The target was a protein from Pentapetalae annotated as a putative angiotensin-converting enzyme 2, possibly a single domain of it.

Target sequence: MGEPSSSSSSSSASYIHMVQHLIEKCLIFHMTKEECMEALSKHANIKPVITSTVWKELEKENKEFFEAYAKSKSKDERMSEEETNQMLQKIISDSSKGSTND

Starting minibinder sequence: SPIRRAVEEKIEEFVEEFRSFVADVSDPEFIREMALRLARRLIRFMARLGLSYEEIKEYVLELLSKLQEALEEVRSQ

Modelled complex:
Amino acid sequence: MGEPSSSSSSSSASYIHMVQHLIEKCLIFHMTKEECMEALSKHANIKPVITSTVWKELEKENKEFFEAYAKSKSKDERMSEEETNQMLQKIISDSSKGSTND
Amino acid sequence: SPIRRAVEEKIEEFVEEFRSFVADVSDPEFIREMALRLARRLIRFMARLGLSYEEIKEYVLELLSKLQEALEEVRSQ
Repeated sequence: MGEPSSSSSSSSASYIHMVQHLIEKCLIFHMTKEECMEALSKHANIKPVITSTVWKELEKENKEFFEAYAKSKSKDERMSEEETNQMLQKIISDSSKGSTND
Repeated sequence: SPIRRAVEEKIEEFVEEFRSFVADVSDPEFIREMALRLARRLIRFMARLGLSYEEIKEYVLELLSKLQEALEEVRSQ
């Protein structure tokens, strides 16, 4: 399970480590900071300001990674993202129409 | 074919990423959102390779099926 220090009994430190761990997962999934803030608020009940603060600390510690990450997300990404969403919705819709596989 | 191999390797990479995620996260809506994000990443990958809609559809459905299998495997432990 996530690798926070288990010797700490402080709920604040454990909470921050959990938030950092979840942000790292979101980064693997190529989420923007805003998407991560929304997802963690919606699904893990984490206040967006906390997510934003931890994200900024990760940026400070990992500048090269986040520069490349932001560059890859900003170049034509929004048009590609929306087109990709539409295609995925179509694929899901087509697969649920009761195809005649039988 | 080299393209088929590249897509299948990407699918296996995404399945392992997903397995790691669902080992740590149990919320069904969060898990569904992340599965759909992986599908969108695979679509972008395949579109850059020039695959047709029908080819992309086949691989996306394969990915989603494998993600469901991975989820069921983790939940049964």

Nothing was assayed, and every structure and effect on binding described here was predicted by a model.

What E17R+R40K+R41H did to predicted binding was leave it about as it was. On binder helix 1, Arg17 kept the glutamate's contact with target Ile28 and added a hydrogen bond to its backbone. On helix 2, Lys40 retained most of the arginine's contacts and formed a salt bridge with target Glu81, while His41 moved a backbone hydrogen bond from target Ile28 to Phe29. These polar rearrangements brought no clear gain, so the starting design remained the baseline, the best design so far.

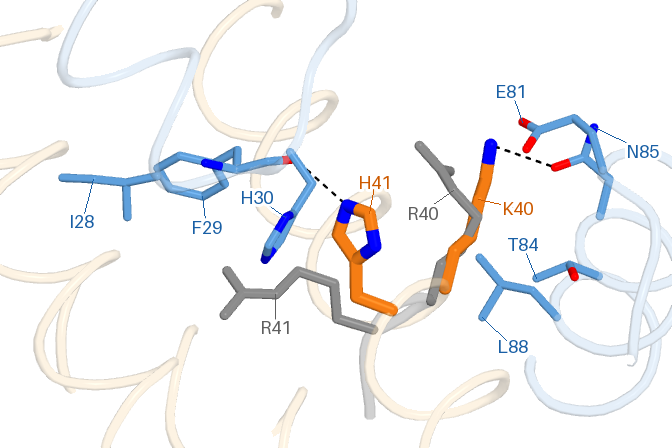
R40K and R41H near target Ile28, Phe29, Glu81 and Asn85, with old side chains in gray, new ones in orange and target residues in blue. Throughout, dashed lines are the polar contacts of just the one model drawn; the text goes by what most predictions agree on, which may be fewer bonds.

Once M34Y+R40F+R44K was introduced, the binder was predicted to hold the target far more loosely, with no reliable bound structure. Binder Met34 had rested on target Phe29 and Met31, Arg40 had hydrogen-bonded to target Asn85, and Arg44 had paired with target Glu77 and Glu81. The rigid aromatic rings may have fitted poorly where flexible chains had been, but no single replacement could be blamed. The mutant was discarded.

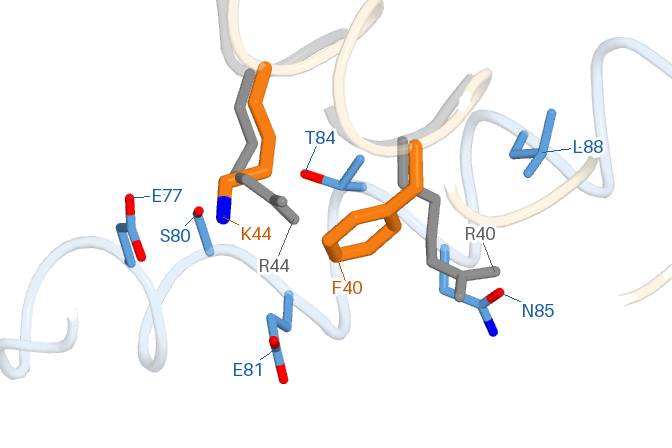
R44K and R40F beside target Glu77, Glu81, Asn85 and Leu88.

R37Y rendered the binder less sticky toward the target in the model. Arg37, on helix 2, had lain against target Met31 and formed a salt bridge with Glu35. Tyrosine kept Met31 and reached Phe29, but offered Glu35 a neutral hydrogen bond, and the binder's hydrogen bonds to target His21 and His43 disappeared. The charge pair was probably worth more than the added packing, and arginine stayed.

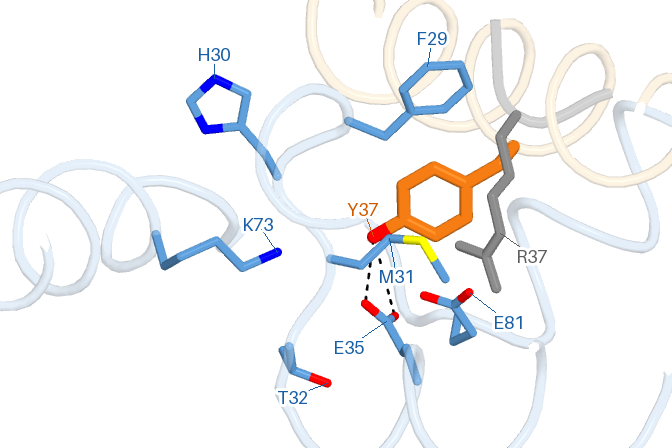
R37Y among target Phe29, Met31 and Glu35.

The predicted effect of E29D was to leave binding essentially unchanged. Binder Glu29, on helix 2, only grazed target Lys42 and His43, and the shorter aspartate grazed His43 alone. There was apparently little to lose at this edge of the interface, and the baseline stood.

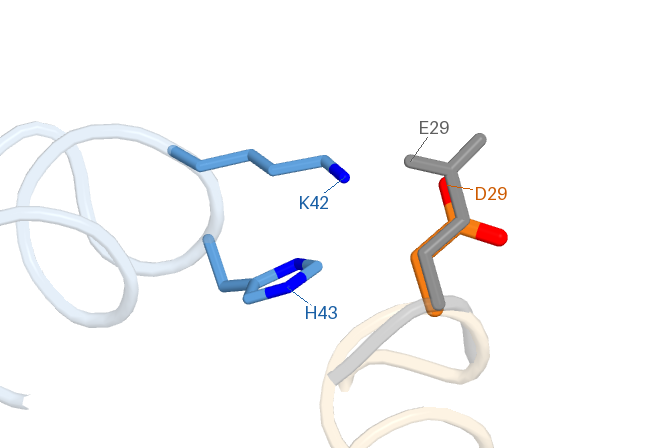
E29D near target Lys42 and His43.

With E17Q+F30M+K57A in place, predicted binding was far looser, and the model could not place the binder with confidence. Binder Glu17 had touched target Ile28, Phe30 had packed against target Leu40 and His43, and Lys57 had lain along target Ile91. Losing both a flat ring and the long carbon stem of lysine may have weakened separate patches at once. None of the replacements was kept.

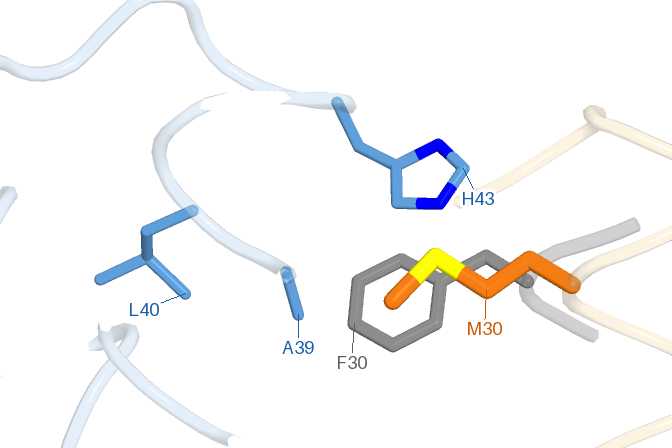
F30M beside target Ala39, Leu40 and His43.

V25I+R37L+L38F was predicted to make the binder much less sticky, leaving no dependable complex. Val25, in a binder loop, had only brushed target Leu22. Leucine at binder position 37 could not form the salt bridge to target Glu35, and phenylalanine added bulk where binder Leu38 had met target Phe29. Either change might have been costly, and the baseline was retained.

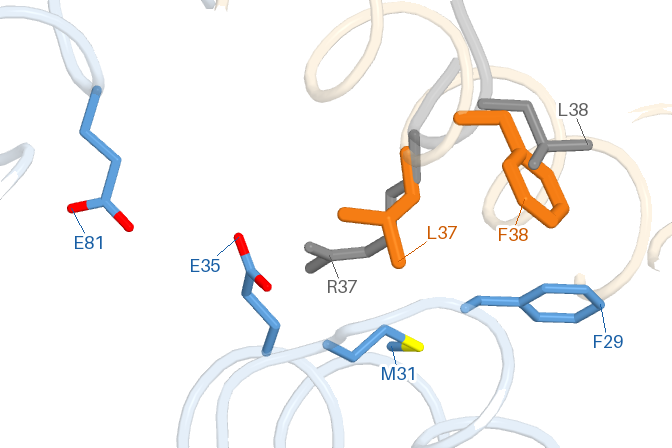
R37L and L38F near target Phe29, Met31 and Glu35.

What E17I did to predicted binding was strengthen it. Binder Glu17 had packed against target Ile28 alone, whereas isoleucine covered both Ile28 and Phe29. A branched hydrocarbon probably suited this nonpolar patch better than a carboxylate, which is costly to withdraw from water. This mutant became the baseline.

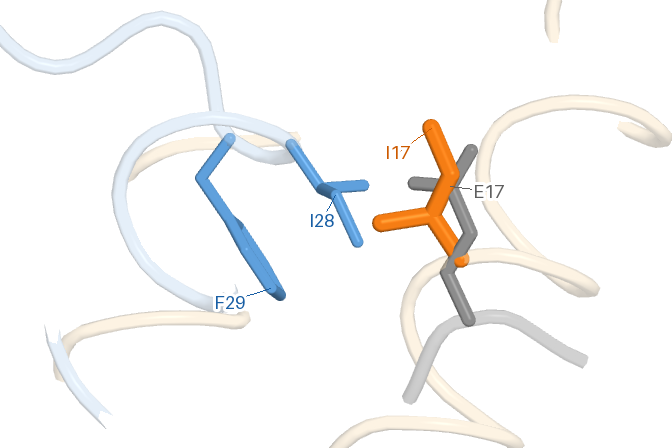
E17I against target Ile28 and Phe29.

Once I3T was made, the binder was expected to bind much as before. Position 3 lay near the beginning of helix 1, where neither isoleucine nor threonine held a consistent contact with the target. The baseline did not change.

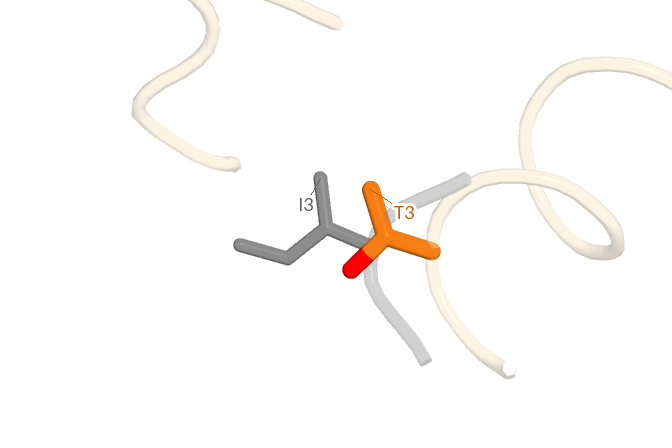
I3T, with no target residue close enough to be drawn.

F30Q rendered the modelled binder far less sticky, and no convincing bound arrangement remained. Phe30, near the start of helix 2, had pressed its ring against target Leu40 and His43, a broad nonpolar contact that glutamine's polar amide could hardly reproduce. Because the replacement was made alone, it marked this phenylalanine as a likely anchor, and Phe30 was retained.

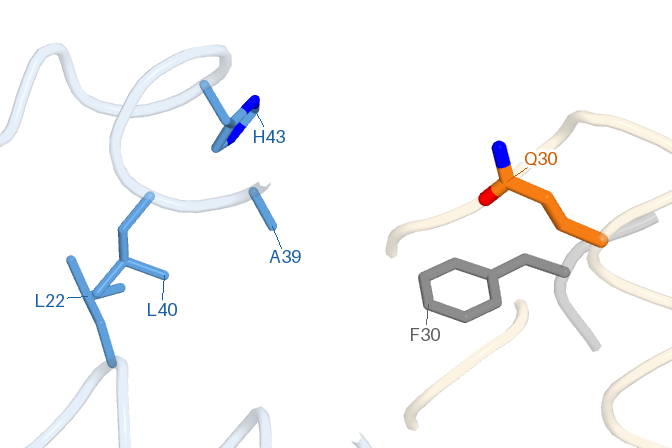
F30Q near target Leu22, Leu40 and His43.

The computed effect of S20N+E33D+R41M was to strengthen binding. On binder helix 1, Asn20 gave up the serine's hydrogen bonds to target Lys25. On helix 2, Glu33 had only skimmed target His43 in the baseline, but Asp33 packed against it, hydrogen-bonded to it and formed a salt bridge with target Lys42. Binder Met41 kept the arginine's contact with target His30 and added Phe29. A better-placed charge and extra nonpolar packing plausibly outweighed the loss, although their shares could not be separated. All three replacements joined Ile17 in the baseline.

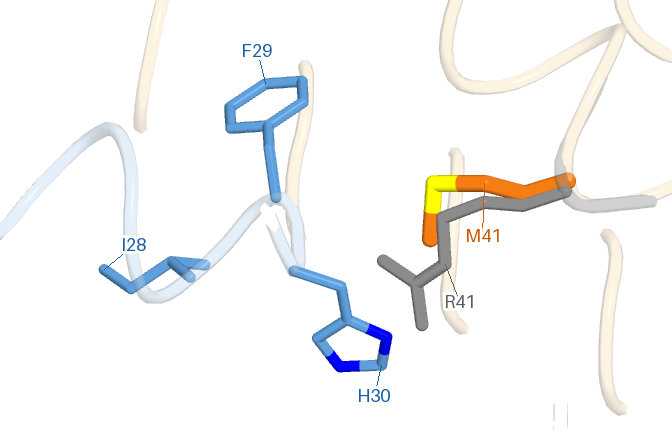
R41M beside target Ile28, Phe29 and His30.

After D24W+E29K+F30L was introduced, the binder was predicted to bind far more loosely and could not be positioned reliably. Tryptophan removed the salt bridge from binder Asp24 to target Lys25, lysine reversed a peripheral charge near target His43, and leucine replaced the ring that had met target Leu40 and His43. The loss of Phe30 was a natural suspect, though not isolated here. The mutant was set aside.

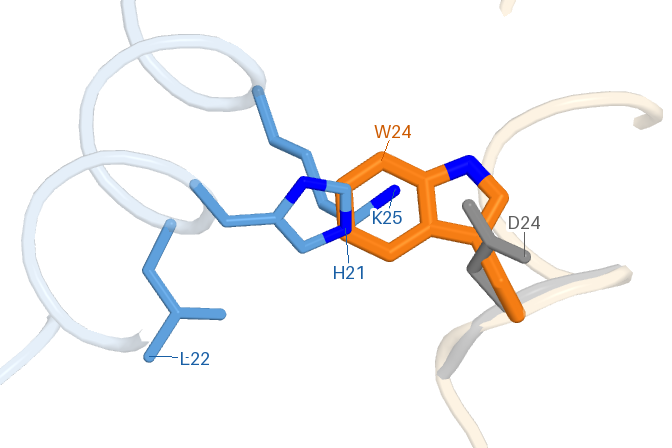
D24W laid onto the earlier design's pose, near target His21, Leu22 and Lys25.

F21Q+L38M+A39G left the binder less sticky in the prediction. Phe21, on helix 1, had packed against target Lys25 and Phe29. Glutamine hydrogen-bonded to Lys25 and still touched Phe29, but binder Ile17 lost its hold on target Ile28 and Phe29. Binder Met38 preserved the leucine's contact with Phe29, while Gly39 lost the alanine's contact with target Leu88 and may have loosened helix 2. The new hydrogen bonds apparently did not repay the lost packing, and the baseline stood.

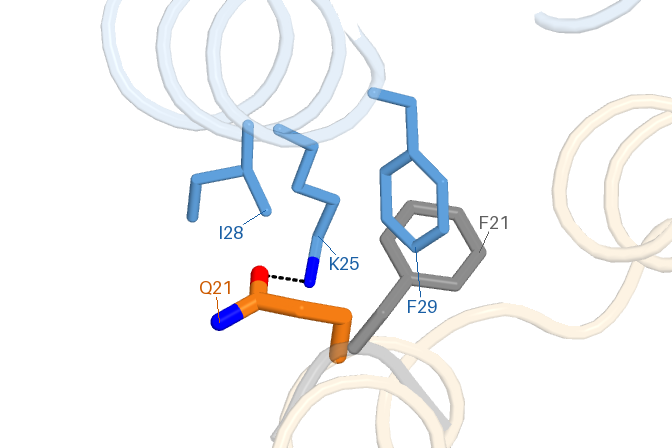
F21Q among target Lys25, Ile28 and Phe29.

What E8M did to modelled binding was leave it roughly as it was. Neither residue at this helix 1 position engaged the target steadily. Elsewhere, binder Arg37 gained hydrogen bonds to the backbone of target Phe29 and His30 but also approached the like charge of target Lys73. The replacement was not carried forward.

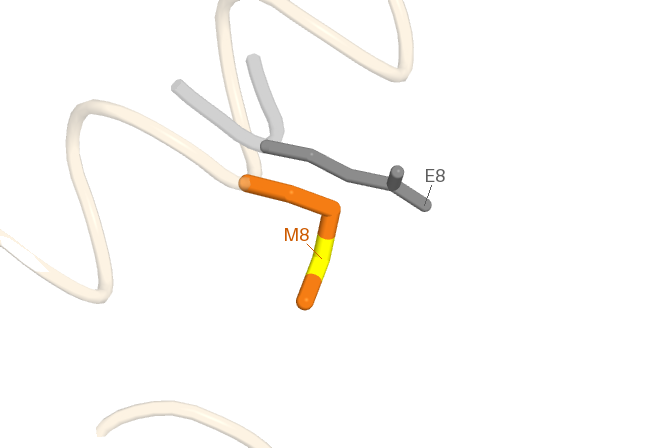
E8M, with no target residue near enough to appear.

Once I3T+E29G+R44D was introduced, the binder was predicted to bind more tightly. Binder Thr3 remained away from the target, Gly29 still only grazed target His43, and Asp44 hydrogen-bonded to the backbone of target Met79, as arginine had in the baseline. These contacts did not explain the gain. The additions lay elsewhere: binder Phe30 made a backbone hydrogen bond with target His43, binder Arg37 bonded to the backbone of target Phe29, and binder Arg48 packed against target Arg78. I3T had been neutral alone, which suggested a subtle adjustment arising from position 29 or 44. The whole mutant became the baseline.

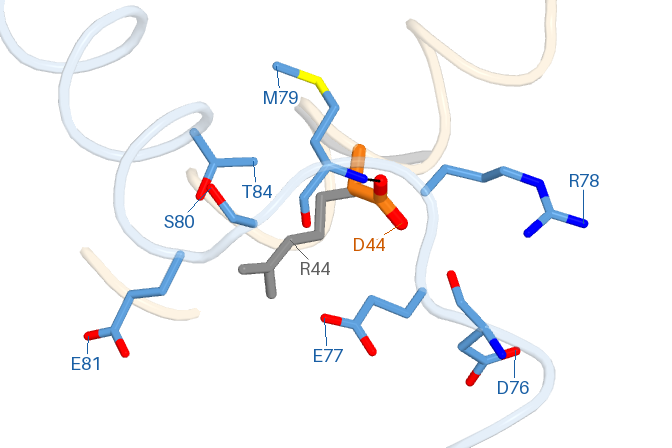
R44D beside the target stretch from Asp76 to Glu81, including Met79.

F30E+M34L+R40V made the binder far less sticky by prediction, with no trustworthy complex. Glutamate put a charge in place of the ring against target Leu40, and leucine altered the side chain lying on target Phe29 and Met31. Binder Arg40 had stretched across target Thr84, Asn85 and Leu88 and paired with Glu81, a role for which valine had neither the length nor the charge. The causes could not be separated, and the baseline was kept.

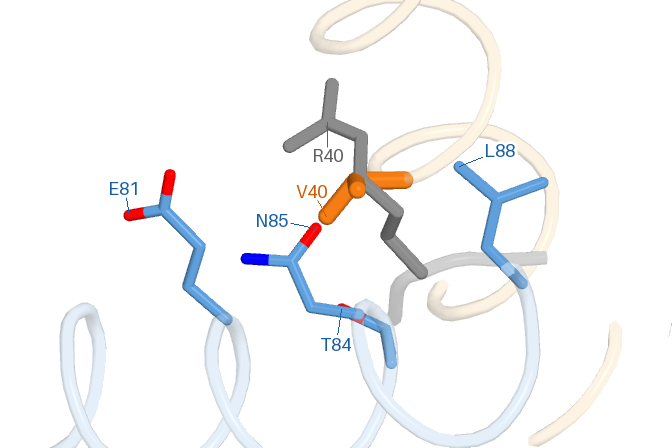
R40V near target Glu81, Thr84, Asn85 and Leu88.

The predicted effect of A39I+Y53L+L61K was to weaken binding greatly. Binder Ile39 still touched target Leu88, but helix 3 lost much of its grip. Tyr53 had covered target Met87, Lys90 and Ile91 and hydrogen-bonded to Asp94, whereas leucine reached only Met87. Binder Leu61 had packed on target Ile91 and Ser95, whereas lysine merely brushed Ser95. Uncovering Ile91 probably contributed to the loss, and the mutant was dropped.

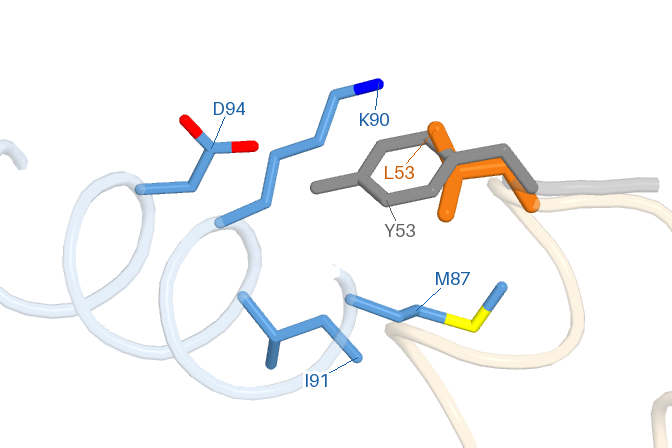
Y53L facing target Met87, Lys90, Ile91 and Asp94.

With F21G+D33L+L61Q installed, the binder was expected to bind far more loosely. Binder Gly21 kept only a backbone hydrogen bond to target Lys25. Binder Leu33 traded the aspartate's polar bonds with target Lys42 and His43 for packing on target Met31 and Ala39. Binder Gln61 hydrogen-bonded to target Ser95 but left Ile91. Each replacement seemed to mismatch its surroundings, removing nonpolar surface from a nonpolar patch or charge from a polar one. None was retained.

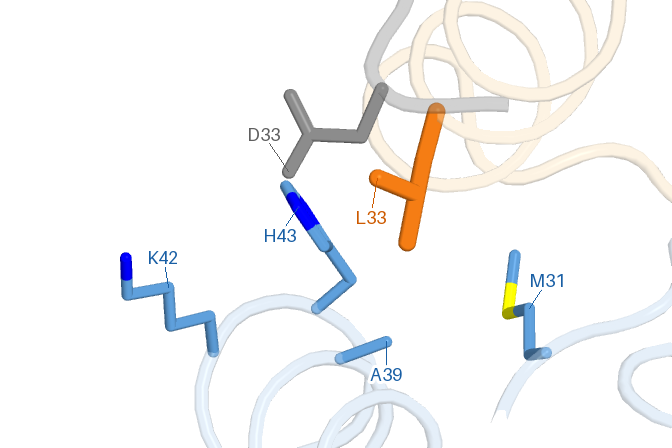
D33L among target Met31, Ala39, Lys42 and His43.

V25A+D27E+I43D rendered the binder much less sticky in the model, which found no secure placement for it. In the binder loop, Val25 had packed against target Lys25, and Asp27 had lightly touched target His43. Ile43, on helix 2, had nestled among target Met79, Thr84, Met87 and Leu88. Putting a carboxylate into that largely nonpolar site was the likeliest cause, although it was not tested alone. The baseline stood.

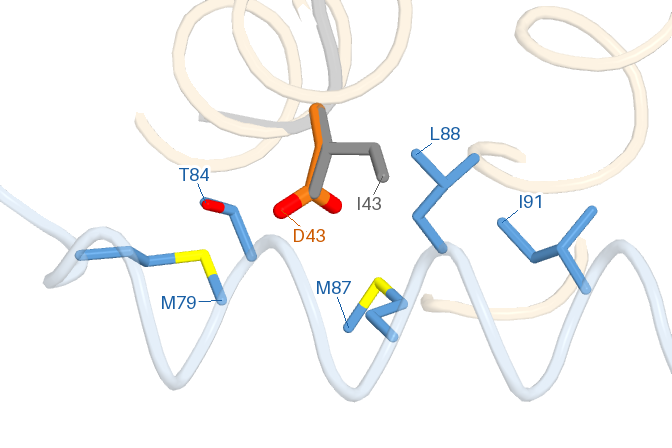
I43D laid onto the earlier design's pose, among target Met79, Thr84, Met87 and Leu88.

The best design overall carried I3T+E17I+S20N+E29G+E33D+R41M+R44D. It was predicted to bind far better than the starting design, with a confidently modelled interface.

Final sequence: SPTRRAVEEKIEEFVEIFRNFVADVSDPGFIRDMALRLARMLIDFMARLGLSYEEIKEYVLELLSKLQEALEEVRSQ

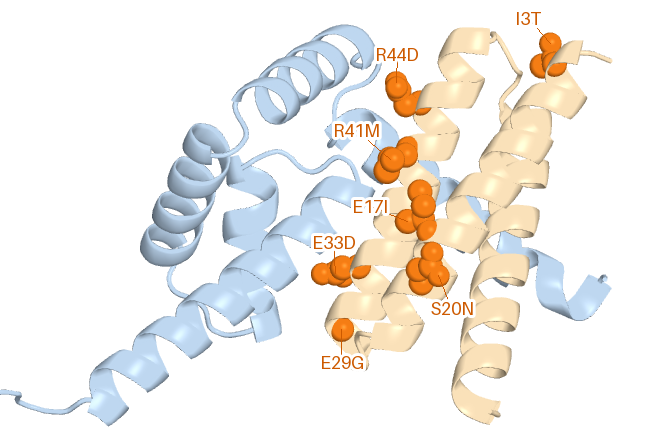
The final complex, with the target in pale blue, the binder in pale orange and side chains that differ from the start as orange spheres.

The predictions favored a binder that covered the target's nonpolar patches with well-fitted side chains. Binder Ile17, Phe21, Met34, Leu38 and Met41 gathered around target Phe29, and the benefit of a hydrophobic residue at position 17 was shown by a single replacement. Binder Phe30 covered target Leu40 and His43, and every mutant lacking it lost its reliable placement. Binder Leu36, Ala39 and Ile43 met target Leu88, while Tyr53, Ile56, Lys57, Val60 and Leu61 lined target Met87 and Ile91, although the evidence for these patches came only from combined replacements.

Around this packing, the predictions favored complementary charges: binder Asp24 with target Lys25, Asp33 with target Lys42, Arg37 with target Glu35, and a long basic residue at position 40 with target Glu81. Positions 3, 8 and 29 tolerated change, and the hydrogen bonds of binder Ser20 appeared dispensable. The changes to avoid were replacing Phe30, trading the Arg37 salt bridge for bulk, and putting polar, charged or much smaller side chains at the packing positions 21, 43, 53 and 61.